# Minibinder design review: ribonuclease P protein component

The target is the ribonuclease P protein component from a Bacteroidota bacterium.

Target sequence: MMGLYRLRKKERLSGKKRIEKLFQEGISVYCFPFRVVWLLSDRISGNSLARITIAVSRKNFRNAVDRNLIKRRIREAYRRNKYILTEWLDKDSLTLDVAFIYTASQILSYRDIEEKIIVALHKIIEVNEKVTD

Starting binder: MEELKKRFYELVKKALERGDEQAAEAYITLFLELVEEKFGEEAFEKFSRKLKSKKLKEFYEPFIQ

Folding the sequences together gives this model.
Amino acid sequence: MMGLYRLRKKERLSGKKRIEKLFQEGISVYCFPFRVVWLLSDRISGNSLARITIAVSRKNFRNAVDRNLIKRRIREAYRRNKYILTEWLDKDSLTLDVAFIYTASQILSYRDIEEKIIVALHKIIEVNEKVTD
Amino acid sequence: MEELKKRFYELVKKALERGDEQAAEAYITLFLELVEEKFGEEAFEKFSRKLKSKKLKEFYEPFIQ
Repeated sequence: MMGLYRLRKKERLSGKKRIEKLFQEGISVYCFPFRVVWLLSDRISGNSLARITIAVSRKNFRNAVDRNLIKRRIREAYRRNKYILTEWLDKDSLTLDVAFIYTASQILSYRDIEEKIIVALHKIIEVNEKVTD
Repeated sequence: MEELKKRFYELVKKALERGDEQAAEAYITLFLELVEEKFGEEAFEKFSRKLKSKKLKEFYEPFIQ
């Protein structure tokens, strides 16, 4: 049960240089309730396919309990649906760093968050396929 | 920390110059999350107290209270 709700350490976006690169070079798209920022690169052997970070607006949610609830819903929705990205990344030997930044002012239900995560994951693929055309 | 803070300020500034307030808010949100994750809640509070510029303090205030 614990493993089902845990993002593995290698799937967490960390490291000063990776984060700086994401800010500087990443593609940013608004996809309610998220601003999604990602950076695609060639996969180096042994690295994870995708690394994520999740942020929830402190301006909109002063209560840490509410922010943690939103983060947990986003993490679970991603965990259940990350195959959409990882299958795509694996085809072309790519790796992805992505930030999901929740900026809506209301707490969406798990079902709504999951639906929007699925939309966001497909949007990442769609945008990158259009760029390569 | 200071290097990341400087680059982050530049990204936020550029977003605001092009009128993209939503992107600027998202970048602030992500930056503050990373400060808390890497350095803990106490570091977040210390960061808040060490803002010396009135302009920077007013900019961050809605996100750090």

All structures and binding changes here are computational predictions, not measurements.

## Around target F23 and K59

Round 1 swaps L11->D and A23->M in the binder, with no predicted change in binding, so neither is kept. D11 trades leucine's hydrophobic contact with target F23 for a hydrogen bond to target Q24. M23 reaches target S28 and V37, which may compensate.

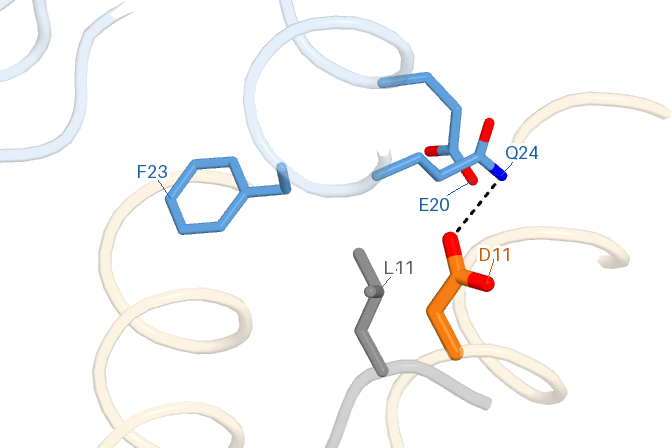
L11->D near target E20, F23 and Q24, with the old side chain gray, the new one orange and the target blue. Throughout, dashed lines are the polar contacts of just the one model drawn; the description keeps to bonds found in a majority of the models.

Round 2 makes Y60->F and E61->F, which are expected to be neutral and are dropped. Neither helix 4 position holds a consistent contact with the target, before or after.

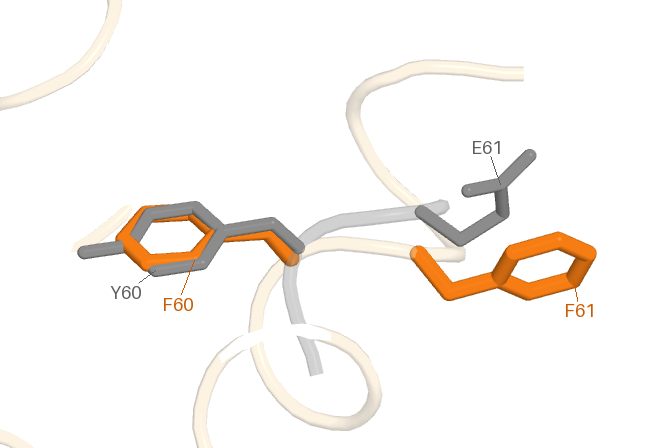
The binder swaps Y60->F and E61->F.

Round 3 combines Q22->E, E25->Y and L30->K, for a predicted loss. In the starting design, which stays the running best, Q22 rests on target Y30, E25 pairs with target K59, and L30 sits among target F23, A99 and I101. The variant cannot be placed reliably, perhaps because lysine brings a charge into that hydrophobic patch.

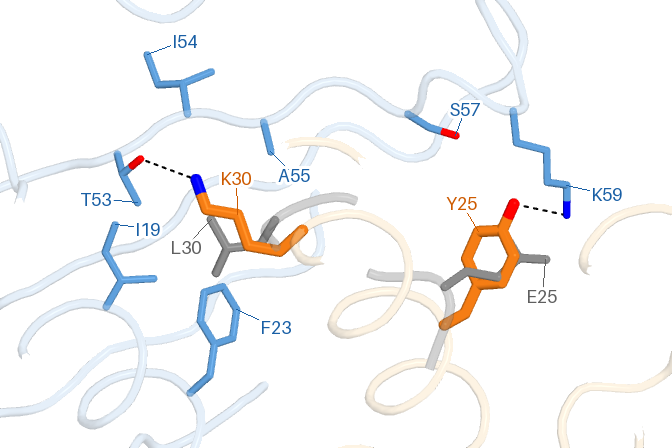
L30->K and E25->Y with target I19, F23, T53, I54, A55, S57 and K59.

Round 4 tries R7->A and F44->K, which together are expected to help and become the running best. In helix 1, a long arginine grazing target Q24 gives way to an alanine against target F23. In helix 3, K44 replaces packing on target R58 with a nearby like charge, hardly an obvious benefit. The gain may come from closer seating overall: binder Y27 now hydrogen-bonds to target S28, F31 meets target F23, and E37 pairs with target R12.

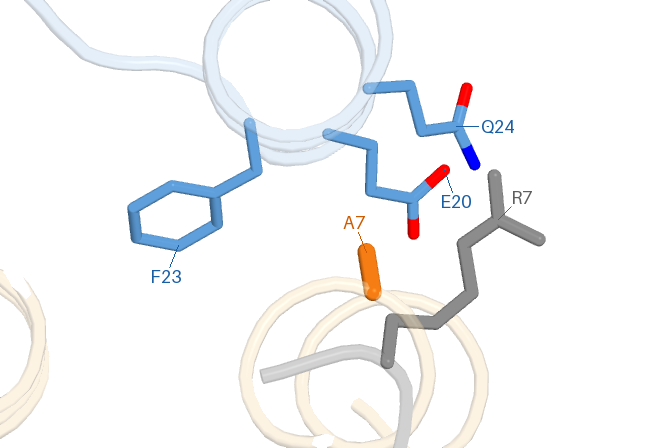
R7->A beside target E20, F23 and Q24.

Round 5 brings K13->E and V35->I, a predicted gain, and both are carried forward. Neither position engages the target steadily in either design, so the contacts leave this result unexplained.

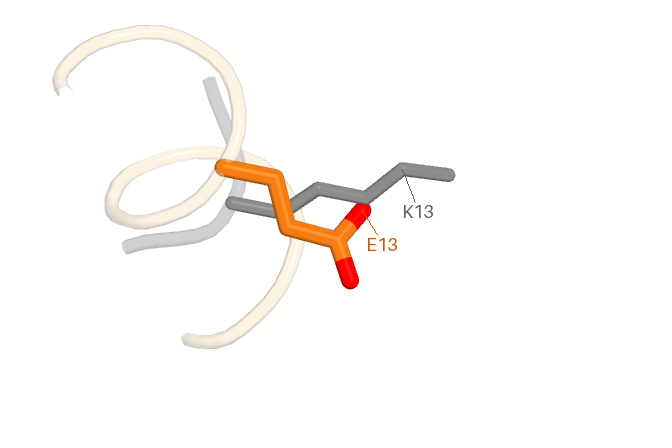
The binder swap K13->E.

Round 6 makes E3->K, A7->R and F8->Y, and the design is predicted to bind far more weakly. In the running best, E3 lies against target E20, A7 now touches target Q24, and F8 grazes target F23. Lysine might seem a better neighbour for E20, but the variant has no dependable placement and is discarded. Extra bulk along helix 1 may crowd the target's helix.

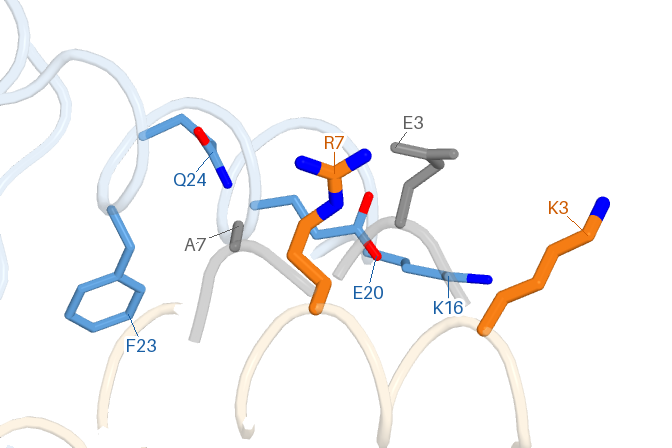
A7->R and E3->K facing target K16, E20, F23 and Q24.

## The target's basic loop and neighbouring strands

Round 7 tests E25->Y alone. Predicted binding holds level, and E25 stays. The salt bridge to target K59 disappears, while binder L4 gains contact with target K16 and binder F8 takes over from L34 on target F23. That bridge appears dispensable, which points to the other two swaps in round 3.

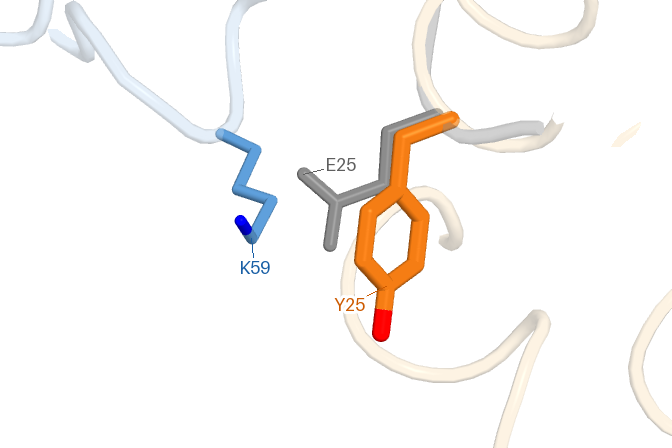
E25->Y near target K59.

Round 8 tries K44->E, with no expected effect, so K44 remains. A like-charge encounter with target R58 becomes a salt bridge, and binder F8 again replaces L34 on target F23. Water may screen the charges at this loop enough that their sign matters little.

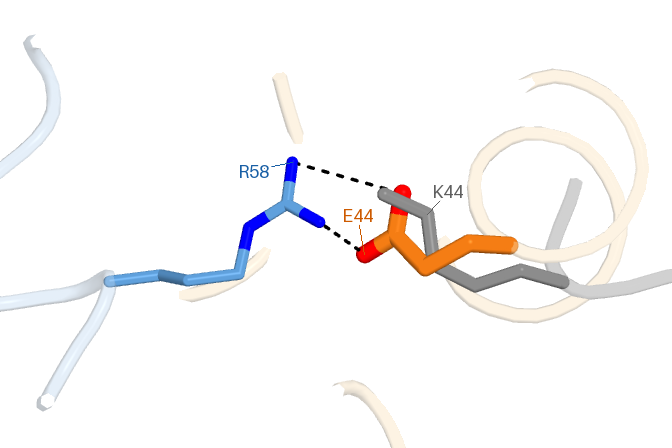
K44->E near target R58.

Round 9 combines A23->E, Y27->V and E33->G, a large predicted loss, and none is kept. Valine touches target F23 but gives up tyrosine's hydrogen bond to target S28 and its packing on S28 and V37. Glycine loses the contact with target A55 and the salt bridge to target K71, and may loosen helix 2. Although E23 picks up target S28 and F23, the binder shifts, pulling its L4 off target I19, E20 and F23 and onto K16.

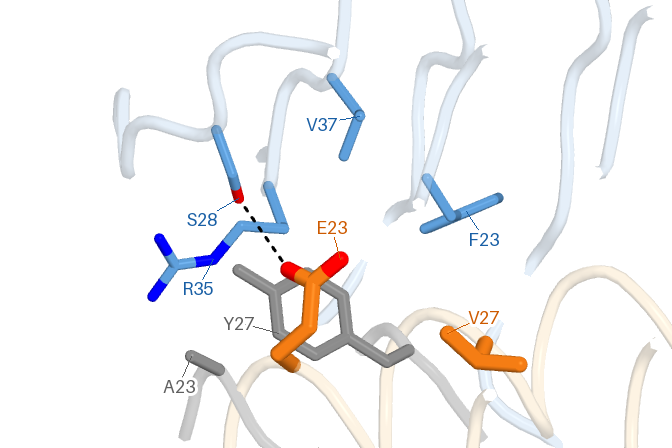
Y27->V and A23->E with target F23, S28, R35 and V37.

Round 10 pairs M1->E with E33->Y, which together are expected to hurt badly and are dropped. In the running best, M1 only brushes target K16, while E33 lies on target A55 and pairs with target K71. Losing that pair could matter, but the variant's position is uncertain and neither swap is isolated.

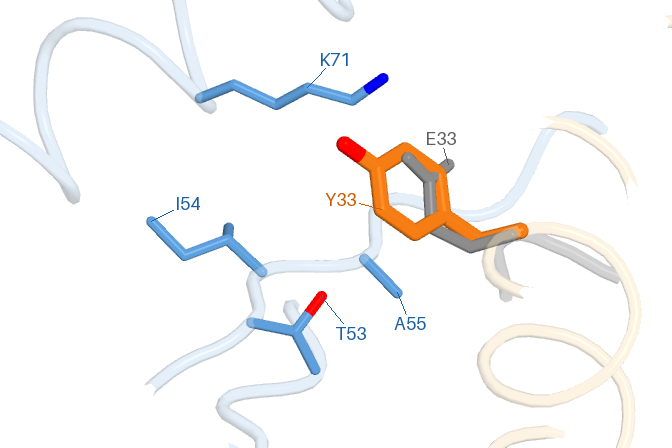
E33->Y beside target T53, I54, A55 and K71.

Round 11 makes E36->W, leaving predicted binding about the same and the running best unchanged. The salt bridge to target R58 goes and tryptophan finds no lasting partner, again suggesting that charge pairing at this loop adds little.

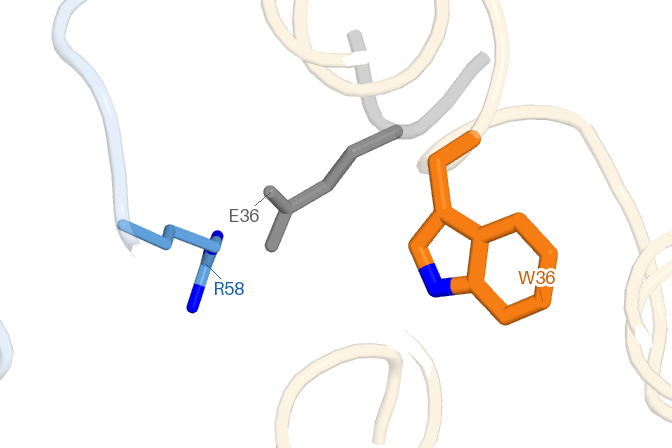
E36->W near target R58.

Round 12 tries T29->Y, E36->Q and K44->W, a set that is expected to hurt and is not kept. Compact T29 fits against target A55, V56, S57 and I101. Tyrosine hydrogen-bonds to S57 and reaches target K59 but leaves A55 and V56, while binder P62 loses its packing on K59. Q36 hydrogen-bonds to target R58, and W44 has no consistent partner. Since positions 36 and 44 tolerate other swaps, bulk at 29 is the likeliest cause.

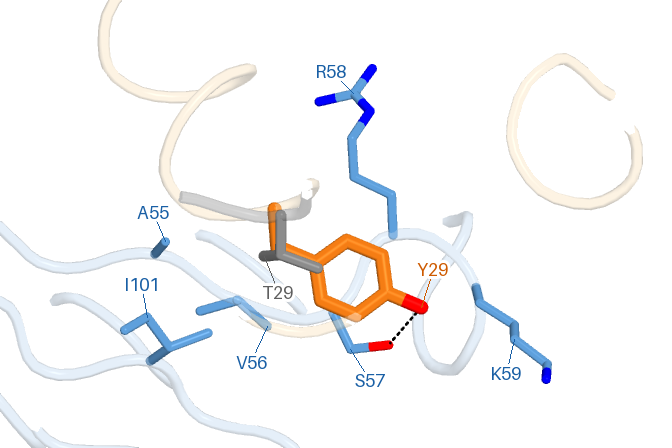
T29->Y among target A55, V56, S57, R58, K59 and I101.

## Binder helices 1 and 2

Round 13 makes K5->F, a large predicted gain that becomes the running best. Neither side chain contacts the target steadily, yet binder K38 now hydrogen-bonds to the backbone of target L13 and touches target S14, and binder F39 meets target K16. The effect looks indirect: phenylalanine may alter the binder's own packing and bring the end of helix 2 onto the target.

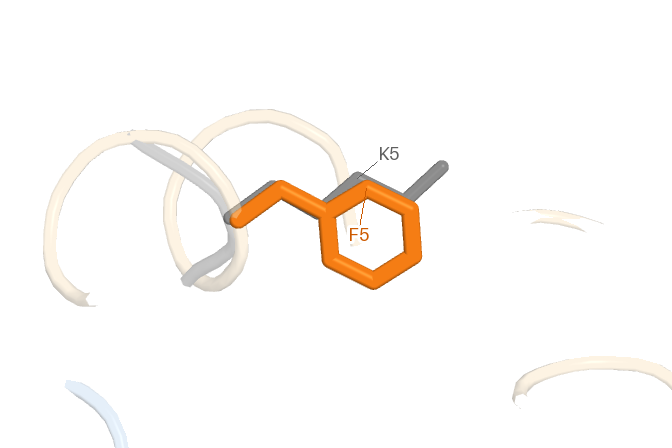
The binder swap K5->F.

Round 14 combines E33->Y, K38->Q and Q65->M. The design is predicted to bind more tightly, and all three are carried forward. Q38, whose amide can both donate and accept hydrogen bonds, engages the backbone of target L13 and G15 and lies against target S14 and I19. Y33 keeps target A55 without the bridge to target K71, and position 65 still only skims target R58 and R62. No swap earns sole credit, but tyrosine at 33 is tolerated here, so round 10 may reflect M1->E or the different background.

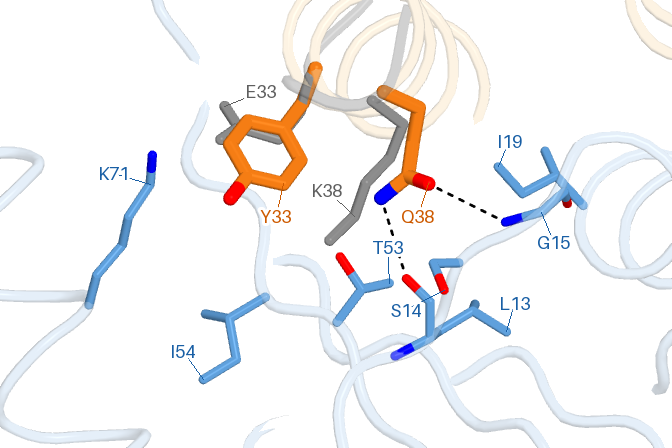
K38->Q and E33->Y with target L13, S14, G15, I19, T53, I54 and K71.

Round 15 introduces Y33->D, F39->P and F63->S, for a steep predicted loss, and the running best stands. The swaps remove aromatic rings from target A55, from target K16 and I19, and from target K59, respectively. No reliable complex emerges. Lost packing and a proline distorting helix 2 are both plausible causes.

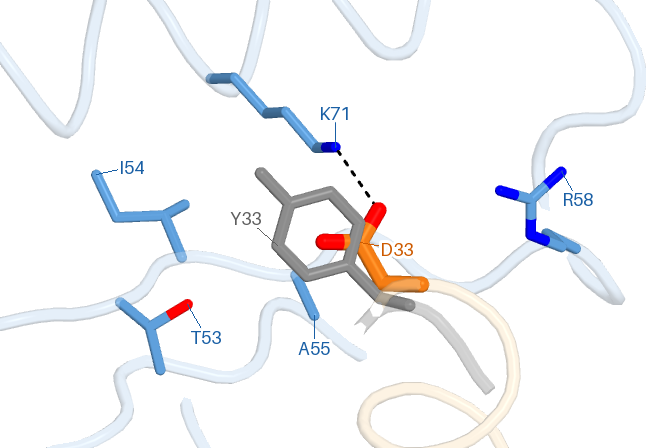
Y33->D near target T53, I54, A55, R58 and K71.

Round 16 makes Q22->S, E25->D and L30->Q, which are expected to hurt greatly and are discarded. The original residues contact target Y30, target K59 and the target's F23, A99 and I101 patch, respectively, and the variant cannot be placed with confidence. As in round 3, a polar side chain at 30 is the main suspect, though position 22 also changes both times.

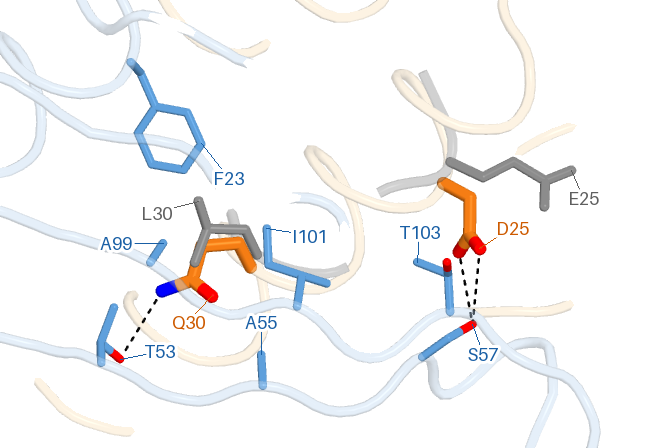
L30->Q and E25->D with target F23, T53, A55, S57, A99, I101 and T103.

## The whole interface

The best design comes from round 14 and is predicted to bind far more tightly than the start, with a confidently modelled interface. It carries K5->F, R7->A, K13->E, E33->Y, V35->I, K38->Q, F44->K and Q65->M.

Final binder: MEELFKAFYELVEKALERGDEQAAEAYITLFLYLIEEQFGEEAKEKFSRKLKSKKLKEFYEPFIM

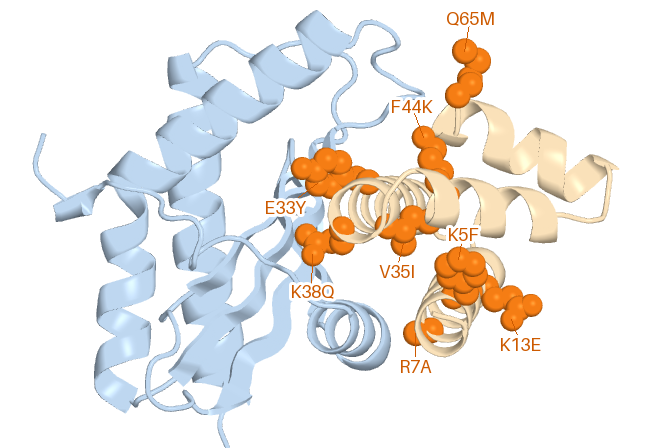
The final complex, with the target pale blue, the binder pale orange and side chains that differ from the start as orange spheres.

The predictions favor a hydrophobic centre, with binder L4, F8, L11, L30 and F31 around target F23, and L34 on target I19. Along the target's strands they favor compact side chains at binder 26 and 29, and a tyrosine at 27 that both packs and hydrogen-bonds. Phenylalanine at 5 is the only swap to give a predicted gain alone. A small residue at 7 and an amide at 38, next to aromatic F39, also look suitable, though their support comes from combined swaps.

Salt bridges to target R58 and K59 appear individually optional. The changes to avoid, each inferred from grouped swaps, are polarity at binder 30, bulk at 7 or 29, loss of the ring at 27, and glycine or proline within helix 2.